# Side-chain changes in a nanobody against a Bro-N domain protein

The target is a Bro-N domain-containing protein from a termite gut metagenome.

Target sequence, possibly a single domain of the protein: MKTTEKGRLSITTDRNNKQVVVFQPINNTIWMNRNELCELFGVYMQATNVAIDAIFKAKIFRVEDVCKCQRHVKGNRINYDITEVNLDVVVAMAFHLDSPNAMLLRKWFMEQLMRPKRIDFSLLNTTQNYSLN

Starting nanobody, numbered sequentially along the chain: QVQLVESGGGLVQAGGTLKLSCAASGSTSGIESMAWYRQAPGKQRELVASISDEGDTFYADSVKGRFTISKDNAENTLYLRMNSLKPEDTAVYYCKAFQRLRGRFIEYWGQGTQVTVSS

This is the structural model for those sequences.
Amino acid sequence: MKTTEKGRLSITTDRNNKQVVVFQPINNTIWMNRNELCELFGVYMQATNVAIDAIFKAKIFRVEDVCKCQRHVKGNRINYDITEVNLDVVVAMAFHLDSPNAMLLRKWFMEQLMRPKRIDFSLLNTTQNYSLN
Amino acid sequence: QVQLVESGGGLVQAGGTLKLSCAASGSTSGIESMAWYRQAPGKQRELVASISDEGDTFYADSVKGRFTISKDNAENTLYLRMNSLKPEDTAVYYCKAFQRLRGRFIEYWGQGTQVTVSS
């Protein structure tokens, strides 16, 4: 149930001892907590926290759009402790961190973006593909 | 802690102008944005306008072109100039500040100031 509700992004090893990326989004995203981010990127908690802080300091995301937070109300003050971040933050972290896993993920993300458009082979594969004058 | 005190509300005729103020005091370092929200009777609180510490602004469609948000960084005071007021603008207006700290974010809210627009 946890991966079904949050989606999944992980690096695993296949039977040939090759690293592969597993990406199973839910509603076009994933949600990861800090421990999951440490495991994904192969870094300690301090590097994860520093990366998250740097990404939000750059002001490329609004917190409410890309985070889940534990909310604590105290009078006219509301504290939001970040518990999970979405795919937007995970992608940004991959380009911020300098780890072997981050490098593998950056390459994988770029490959997904560069996939060719689906070509309609019925137009290319017909034996009656006539040249019109 | 940050404290927000709104002022400048009142009763005004339709088509009139008001300027709201929100003074921020206390530990104001790290405030990344401030905003005006409003809540009409029986309705949910809604964002009216916001301004970032870099000066970027946002306006709800219902107020765009009529309202202007601004901030005096030296005085830590947020303003909302409201022109061409309509009865639909009648609400309690709240000031909000958004502060980023290590590993958390904090919202602060003022007590609100009443704006009443008569036809």
């Amino acid at each position: 149930m946890k991966t079904t509700e949050k989606g999944r992004l992980s690096i695993t090893t296949d039977r040939n001892n090759k690293q592969v990326v597993v990406f199973q989004p839910i509603n076009n995203t994933i949600w990861m907590n800090r421990n999951e981010l440490c495991e994904l990127f192969g870094v300690y908690m301090q590097a994860t926290n520093v990366a998250i802080d740097a990404i939000f300091k750059a002001k490329i995301f609004r917190v409410e759009d890309v985070c889940k937070c534990q909310r604590h109300v105290k009078g006219n003050r509301i504290n939001y402790d970040i518990t999970e971040v979405n795919l937007d933050v995970v992608v940004a972290m991959a380009f911020h961190l300098d780890s072997p896993n981050a490098m593998l993920l950056r390459k994988w993300f770029m490959e997904q973006l560069m996939r060719p458009k689906r070509i309609d082979f019925s137009l290319l594969n017909t034996t009656q593909n006539y040249s019109l004058n | 802690q940050v404290q927000l005190v709104e002022s400048g509300g009142g009763l005004v005729q339709a088509g009139g102008t008001l300027k709201l103020s929100c003074a921020a005091s206390g530990s104001t370092s790290g405030i990344e944005s401030m905003a005006w929200y409003r809540q009409a009777p029986g309705k949910q609180r809604e964002l009216v306008a916001s301004i970032s510490d870099e000066g970027d602004t946002f306006y709800a469609d219902s107020v765009k072109g009529r309202f202007t948000i601004s901030k005096d960084n030296a005085e830590n005071t947020l303003y909302l100039r409201m022109n061409s007021l309509k009865p639909e603008d009648t609400a309690v207006y709240y000031c909000k500040a958004f502060q980023r700290l290590r590993g958390r974010f904090i919202e602060y809210w003022g007590q609100g100031t009443q704006v009443t627009v008569s036809s």

Every structure and every effect of a sequence change described here comes from prediction, not from measurement.

## Trial 1: F105W and E107W

Together, F105W and E107W are computed to be unfavorable against the starting nanobody, the first template. In the binder's CDR3 loop, Phe105 rests against target Phe56, Val63 and Ile82, and Glu107 against target Tyr80. Both also form backbone hydrogen bonds with a target strand. With two tryptophans, the nanobody has no reliable predicted placement. Their bulk may disturb this pairing, but neither can be singled out.

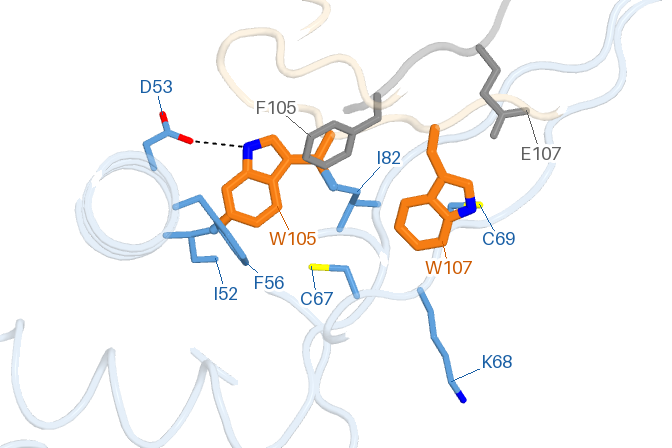
F105W and E107W, with old side chains in gray, new ones in orange, and target residues including Ile52, Phe56 and Ile82 in blue. Each close-up shows one of several predicted models, with close polar atoms joined by dashes; the text goes by what most predictions agree on, which may be fewer bonds.

## Trial 2: F105L

With F105L, computed binding goes down. The complex is too uncertain to show what leucine touches. Leucine is still hydrophobic, so the result suggests that the target patch of Phe56, Val63 and Ile82 also prefers the size or flat face of an aromatic ring.

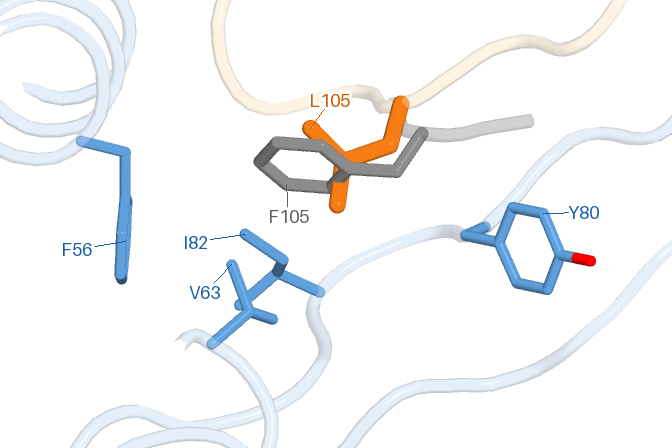
F105L with target Phe56, Val63, Tyr80 and Ile82.

## Trial 3: E32W

E32W, in CDR1, comes out behind in the prediction. Binder Glu32 only grazes target Phe56. A tryptophan could in principle stack against that ring, but no dependable arrangement of the two proteins emerges, so the contacts cannot explain the loss.

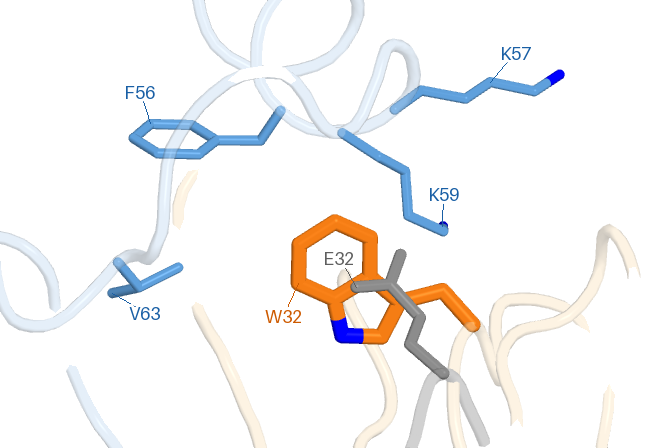
E32W with target Phe56, Lys57, Lys59 and Val63.

## Trial 4: G103V

G103V is computed to be favorable, and this design becomes the template. Binder Gly103 only skims the target, whereas Val103 sits against target Asn49, Ile52 and Ile82 and forms a backbone hydrogen bond with Ile82. Nearby, binder Arg100 gains a hydrogen bond to the backbone of target Asp53, and binder Arg102 settles against the same residue.

Glycine is flexible and has no side chain to bury. Valine adds nonpolar surface and favors an extended backbone, so it plausibly both fills space and lengthens the pairing with the target strand.

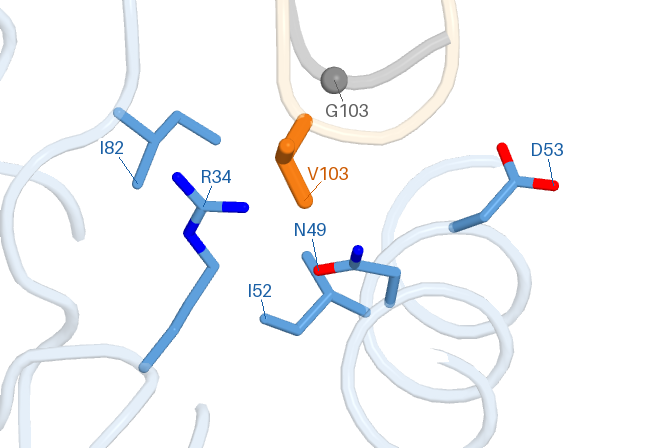
G103V with target Arg34, Asn49, Ile52, Asp53 and Ile82.

## Trial 5: Y108R

Y108R leaves computed binding about level, so the template keeps Tyr108. Like the tyrosine, the new arginine lies against target Arg77, but it brings two positive charges close together. Binder Glu107 meanwhile gains a hydrogen bond to target Tyr80, which may offset the repulsion.

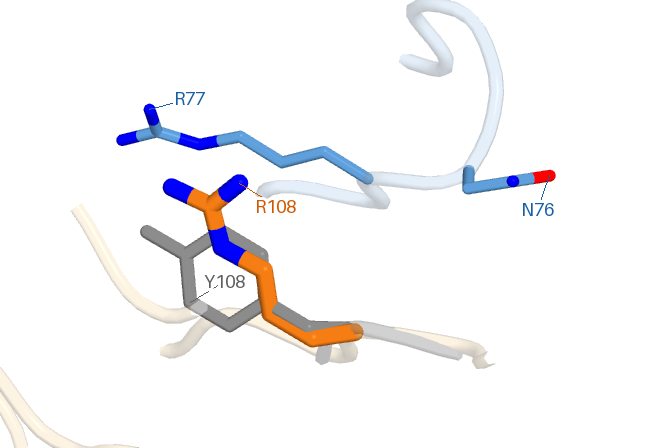
Y108R with target Asn76 and Arg77.

## Trial 6: D53Q

D53Q, in the binder's CDR2, makes little difference to the prediction and is not kept. Binder Asp53 forms a salt bridge with target Lys59, while glutamine finds no lasting partner. The bridge seems to contribute little, as is common when water competes for both charges.

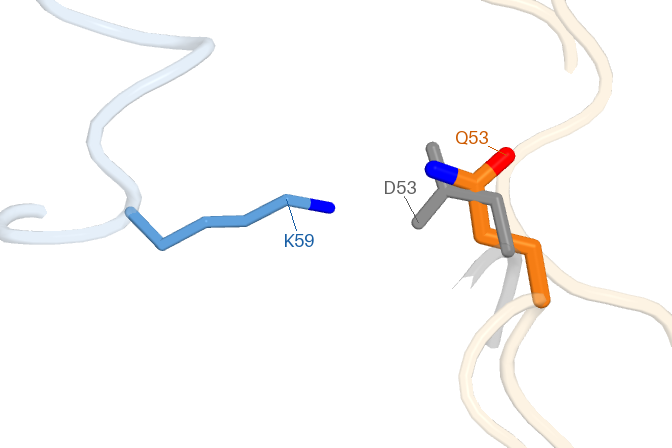
The binder's D53Q with target Lys59.

## Trial 7: E107Y and Y108N

Computed binding falls when E107Y and Y108N are combined. In the template, Glu107 pairs its backbone with target Ile78 and leans on target Tyr80, while Tyr108 covers target Arg77. The changed nanobody cannot be placed with confidence. This end of the strand pairing may be disrupted, by either change or by both.

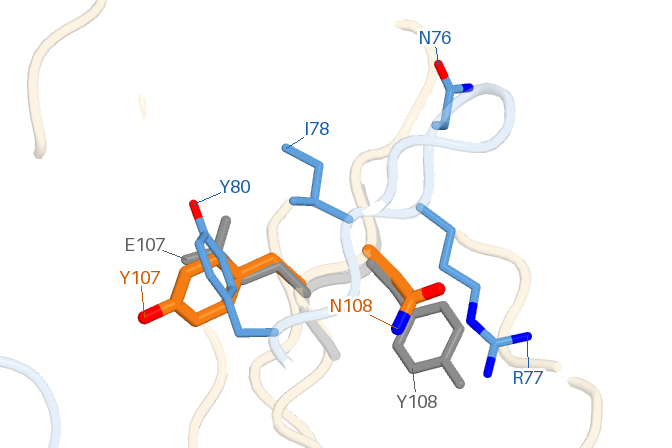
E107Y and Y108N with target Asn76, Arg77, Ile78 and Tyr80.

## Trial 8: F58N and R102V

The pair F58N and R102V comes out ahead in the prediction, and both changes enter the template. Binder position 58 has no stable contact with the target before or after. At binder position 102, arginine lies against target Asp53, and valine touches both Asp53 and Asn49. Binder Arg100 loses its hydrogen bond to the backbone of target Asp53.

A compact side chain may fit well against this helix. However, the changes are not tested separately, and an indirect effect of Asn58 on the binder remains possible.

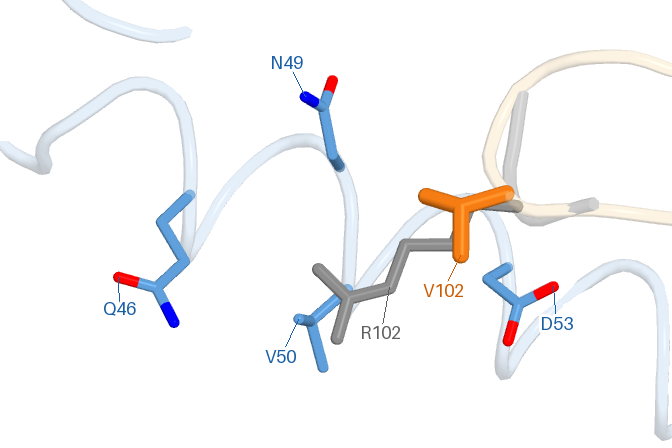
R102V with target Gln46, Asn49, Val50 and Asp53.

## Trial 9: I106V

With I106V, computed binding goes up, and the template takes the valine. Both side chains rest on target Arg77. Elsewhere, binder Arg104 now comes near the like charge of Arg77, and binder Val102 loosens its contact with target Asp53. Neither shift looks helpful, so the contacts leave the gain unexplained.

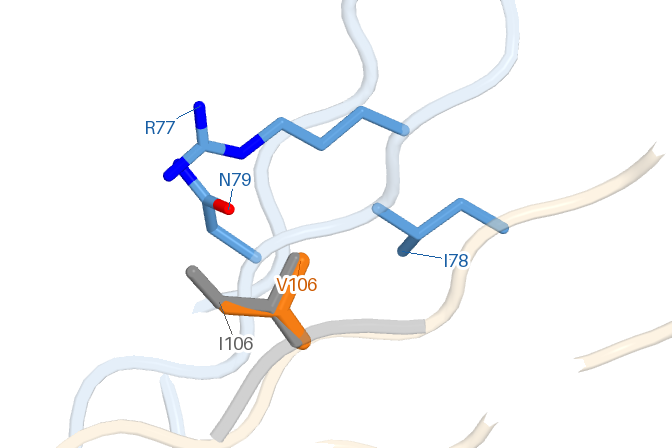
I106V with target Arg77, Ile78 and Asn79.

## Trial 10: E54D

E54D is computed to be roughly neutral, leaving the template as it is. Binder Glu54 forms a salt bridge with target Lys59, which aspartate, one methylene shorter, does not maintain. As in trial 6, a bridge to this lysine appears dispensable, although the binder's neighboring acidic residues might cover for each other.

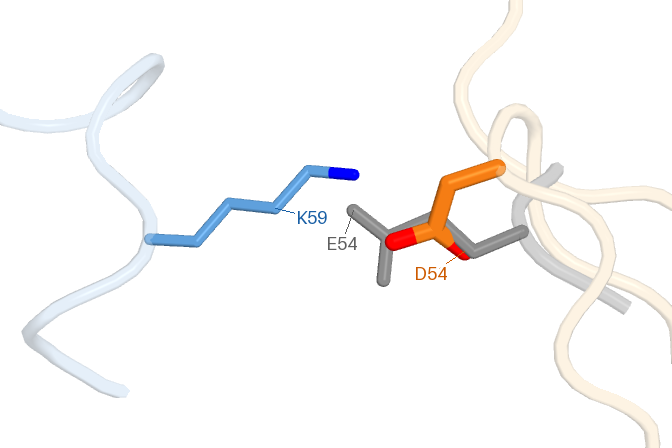
E54D with target Lys59.

## Trial 11: S33L

The CDR1 change S33L is computed to be unfavorable. Neither serine nor leucine touches the target consistently. Binder Arg104 moves away from target Arg77, which does not account for a loss. The larger side chain may crowd the nanobody's own loops, but that is conjecture.

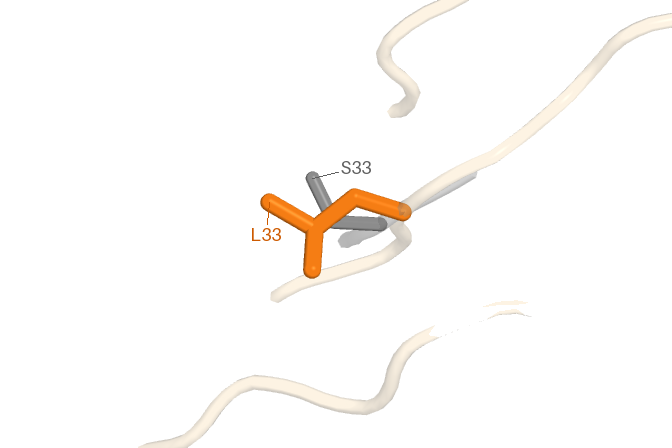
S33L, with no target residue near enough to be drawn.

## Trial 12: R104E and Y108K

R104E with Y108K comes out far behind in the prediction. The template's Arg104 forms a salt bridge with target Asp81, and its Tyr108 lies along target Arg77. The new design yields no trustworthy model of the complex. In the old arrangement, glutamate would face a negative charge and lysine a positive one. Since arginine is tolerated at binder position 108, the charge reversal at 104 is the likelier cause, though it is not isolated here.

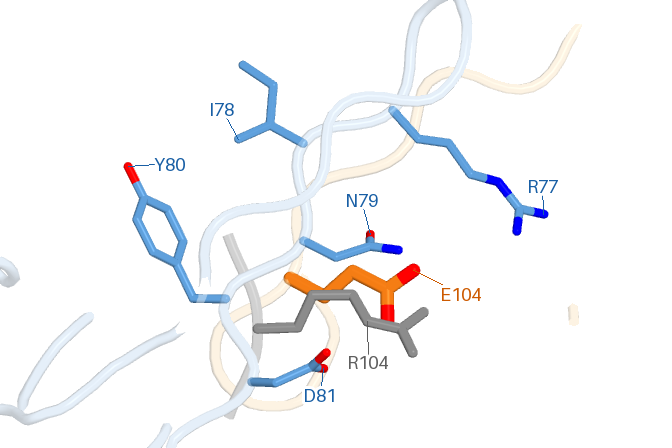
R104E with target Arg77, Asn79, Tyr80 and Asp81.

## Trial 13: V102N and F105Y

Computed binding drops steeply with V102N and F105Y. Binder Asn102, like the valine, only brushes target Asn49 and Asp53. Binder Tyr105 keeps the backbone hydrogen bond to target Tyr80 and the contacts with Val63 and Ile82, but leans on Tyr80 in place of Phe56. Binder Val106 gains contact with target Asn79. These modest shifts do not explain so large a loss, and this trial alone cannot assign it to either change.

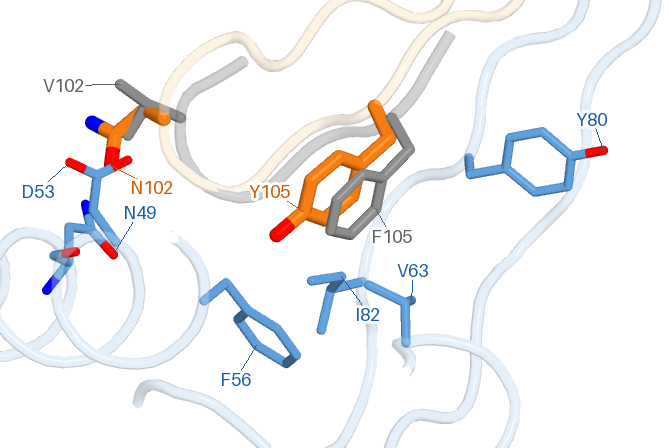
V102N and F105Y with target Asn49, Asp53, Phe56, Val63, Tyr80 and Ile82.

## Trial 14: D56N

D56N draws about even with the template in the prediction and is not carried forward. Neither aspartate nor asparagine at this CDR2 position holds a contact with the target, which probably explains why removing the charge matters so little.

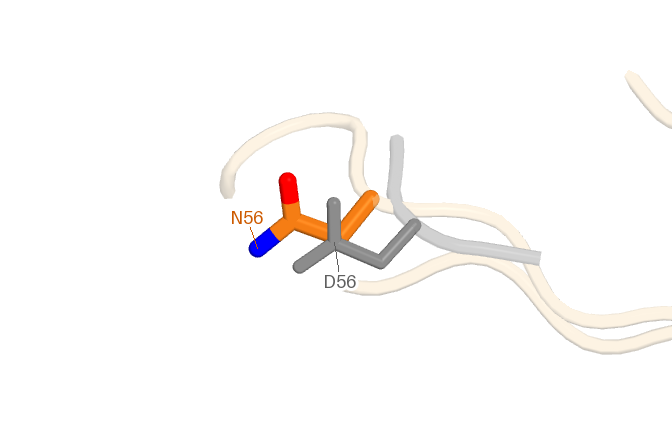
D56N, with no target residue within drawing distance.

## Trial 15: R104Y

R104Y is computed to be strongly unfavorable. Tyrosine still lies against target Asp81 but cannot replace the arginine's salt bridge. Removing the like charge near target Arg77 does not compensate, nor does renewed contact between binder Val102 and target Asp53. Unlike the individual bridges to target Lys59, this one appears important, perhaps because it sits within the paired strands.

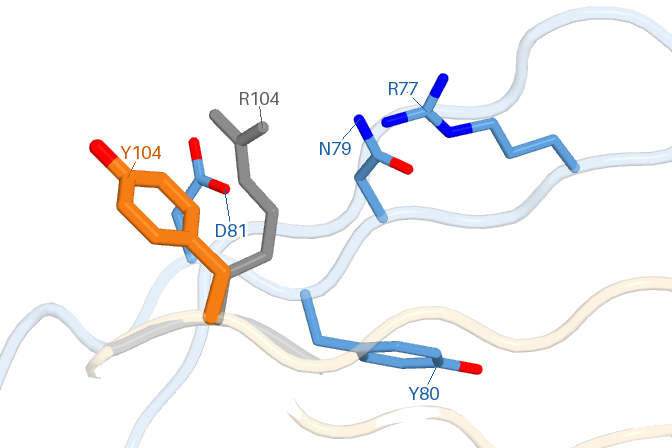
R104Y with target Arg77, Asn79, Tyr80 and Asp81.

## Trial 16: F105Y

On its own, F105Y leaves computed binding essentially unchanged, and the template retains Phe105. Tyrosine gives up close contact with target Phe56 but preserves those with Val63 and Ile82, along with the backbone hydrogen bond to Tyr80. A similar ring thus seems acceptable.

Trial 13 uses the same template, so its large loss points to V102N, acting either alone or in combination with the tyrosine.

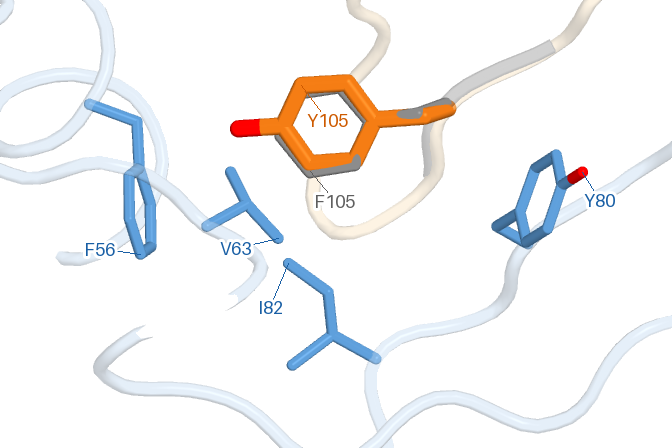
F105Y with target Phe56, Val63, Tyr80 and Ile82.

## Trial 17: R104H

R104H lowers computed binding. Histidine touches target Asp81 without forming a salt bridge. New contacts of binder Phe105 with target Tyr80, and of binder Val106 with target Asn79, do not make up the difference. Histidine is shorter than arginine and mostly uncharged at neutral pH, so the result again suggests a need for positive charge here, although the loss is smaller than with tyrosine.

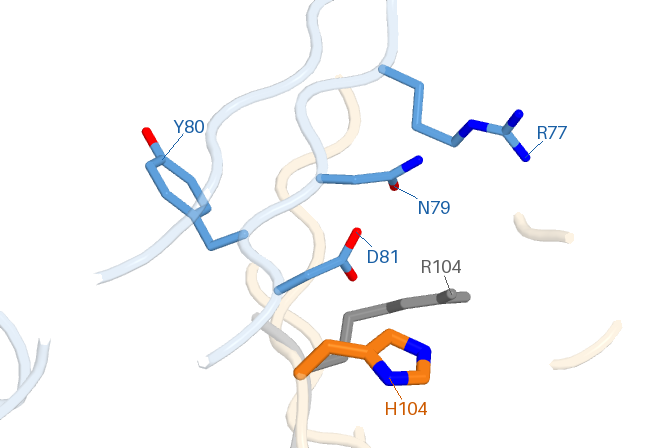
R104H with target Arg77, Asn79, Tyr80 and Asp81.

## Trial 18: L101R

L101R comes out ahead in the prediction and joins the template. Leucine and arginine both make only glancing contact with target Asp53, so direct contacts offer little explanation. Longer-range attraction to that aspartate may help, as may replacing a hydrophobic side chain that the target scarcely covers. Binder Arg104 also moves away from target Arg77, but the same shift accompanies a loss in trial 11.

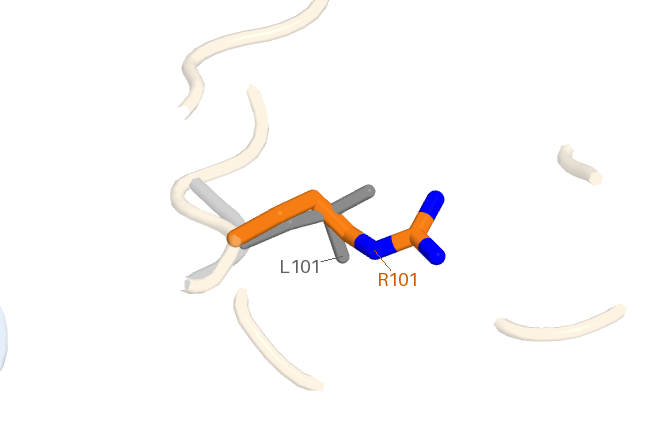
L101R, with no target residue close enough to appear.

## What the predictions favor against this target

The best design carries F58N, L101R, R102V, G103V and I106V. It comes out far ahead of the starting nanobody in the prediction, with a confidently modelled interface.

Final sequence: QVQLVESGGGLVQAGGTLKLSCAASGSTSGIESMAWYRQAPGKQRELVASISDEGDTNYADSVKGRFTISKDNAENTLYLRMNSLKPEDTAVYYCKAFQRRVVRFVEYWGQGTQVTVSS

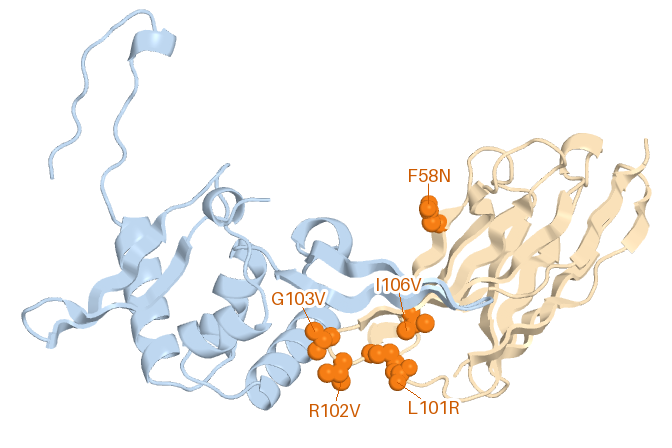
The whole final complex, with the target in pale blue, the binder in pale orange, and side chains that differ from the start as orange spheres.

The predictions favor a CDR3 that pairs with the target as an extra strand. Binder Val103, Phe105, Glu107 and the adjoining framework residue Trp109 make backbone hydrogen bonds with target Ile82, Tyr80, Ile78 and Asn76, respectively.

Along this stretch of the binder, position 103 does better with valine than glycine. Position 104 favors arginine, which reaches target Asp81 with a positive charge. Position 105 suits phenylalanine or tyrosine against target Val63 and Ile82, and position 106 prefers valine to isoleucine. Facing the target helix, binder Arg100 bridges to Asp53 and lies against Phe56 and Lys57, though its contribution is untested. Arginine is favored at binder position 101, and valine at 102 is part of a favorable pair with Asn58.

The changes to avoid in the binder are loss of the positive charge at 104, leucine at 105, asparagine at 102 (at least alongside Tyr105), and the bulky CDR1 replacements Trp32 and Leu33. Keeping Glu107 is prudent, since both pairs that make it aromatic lower computed binding. The predictions leave more freedom at binder positions 53, 54, 56 and 108, where the single changes tried have little effect.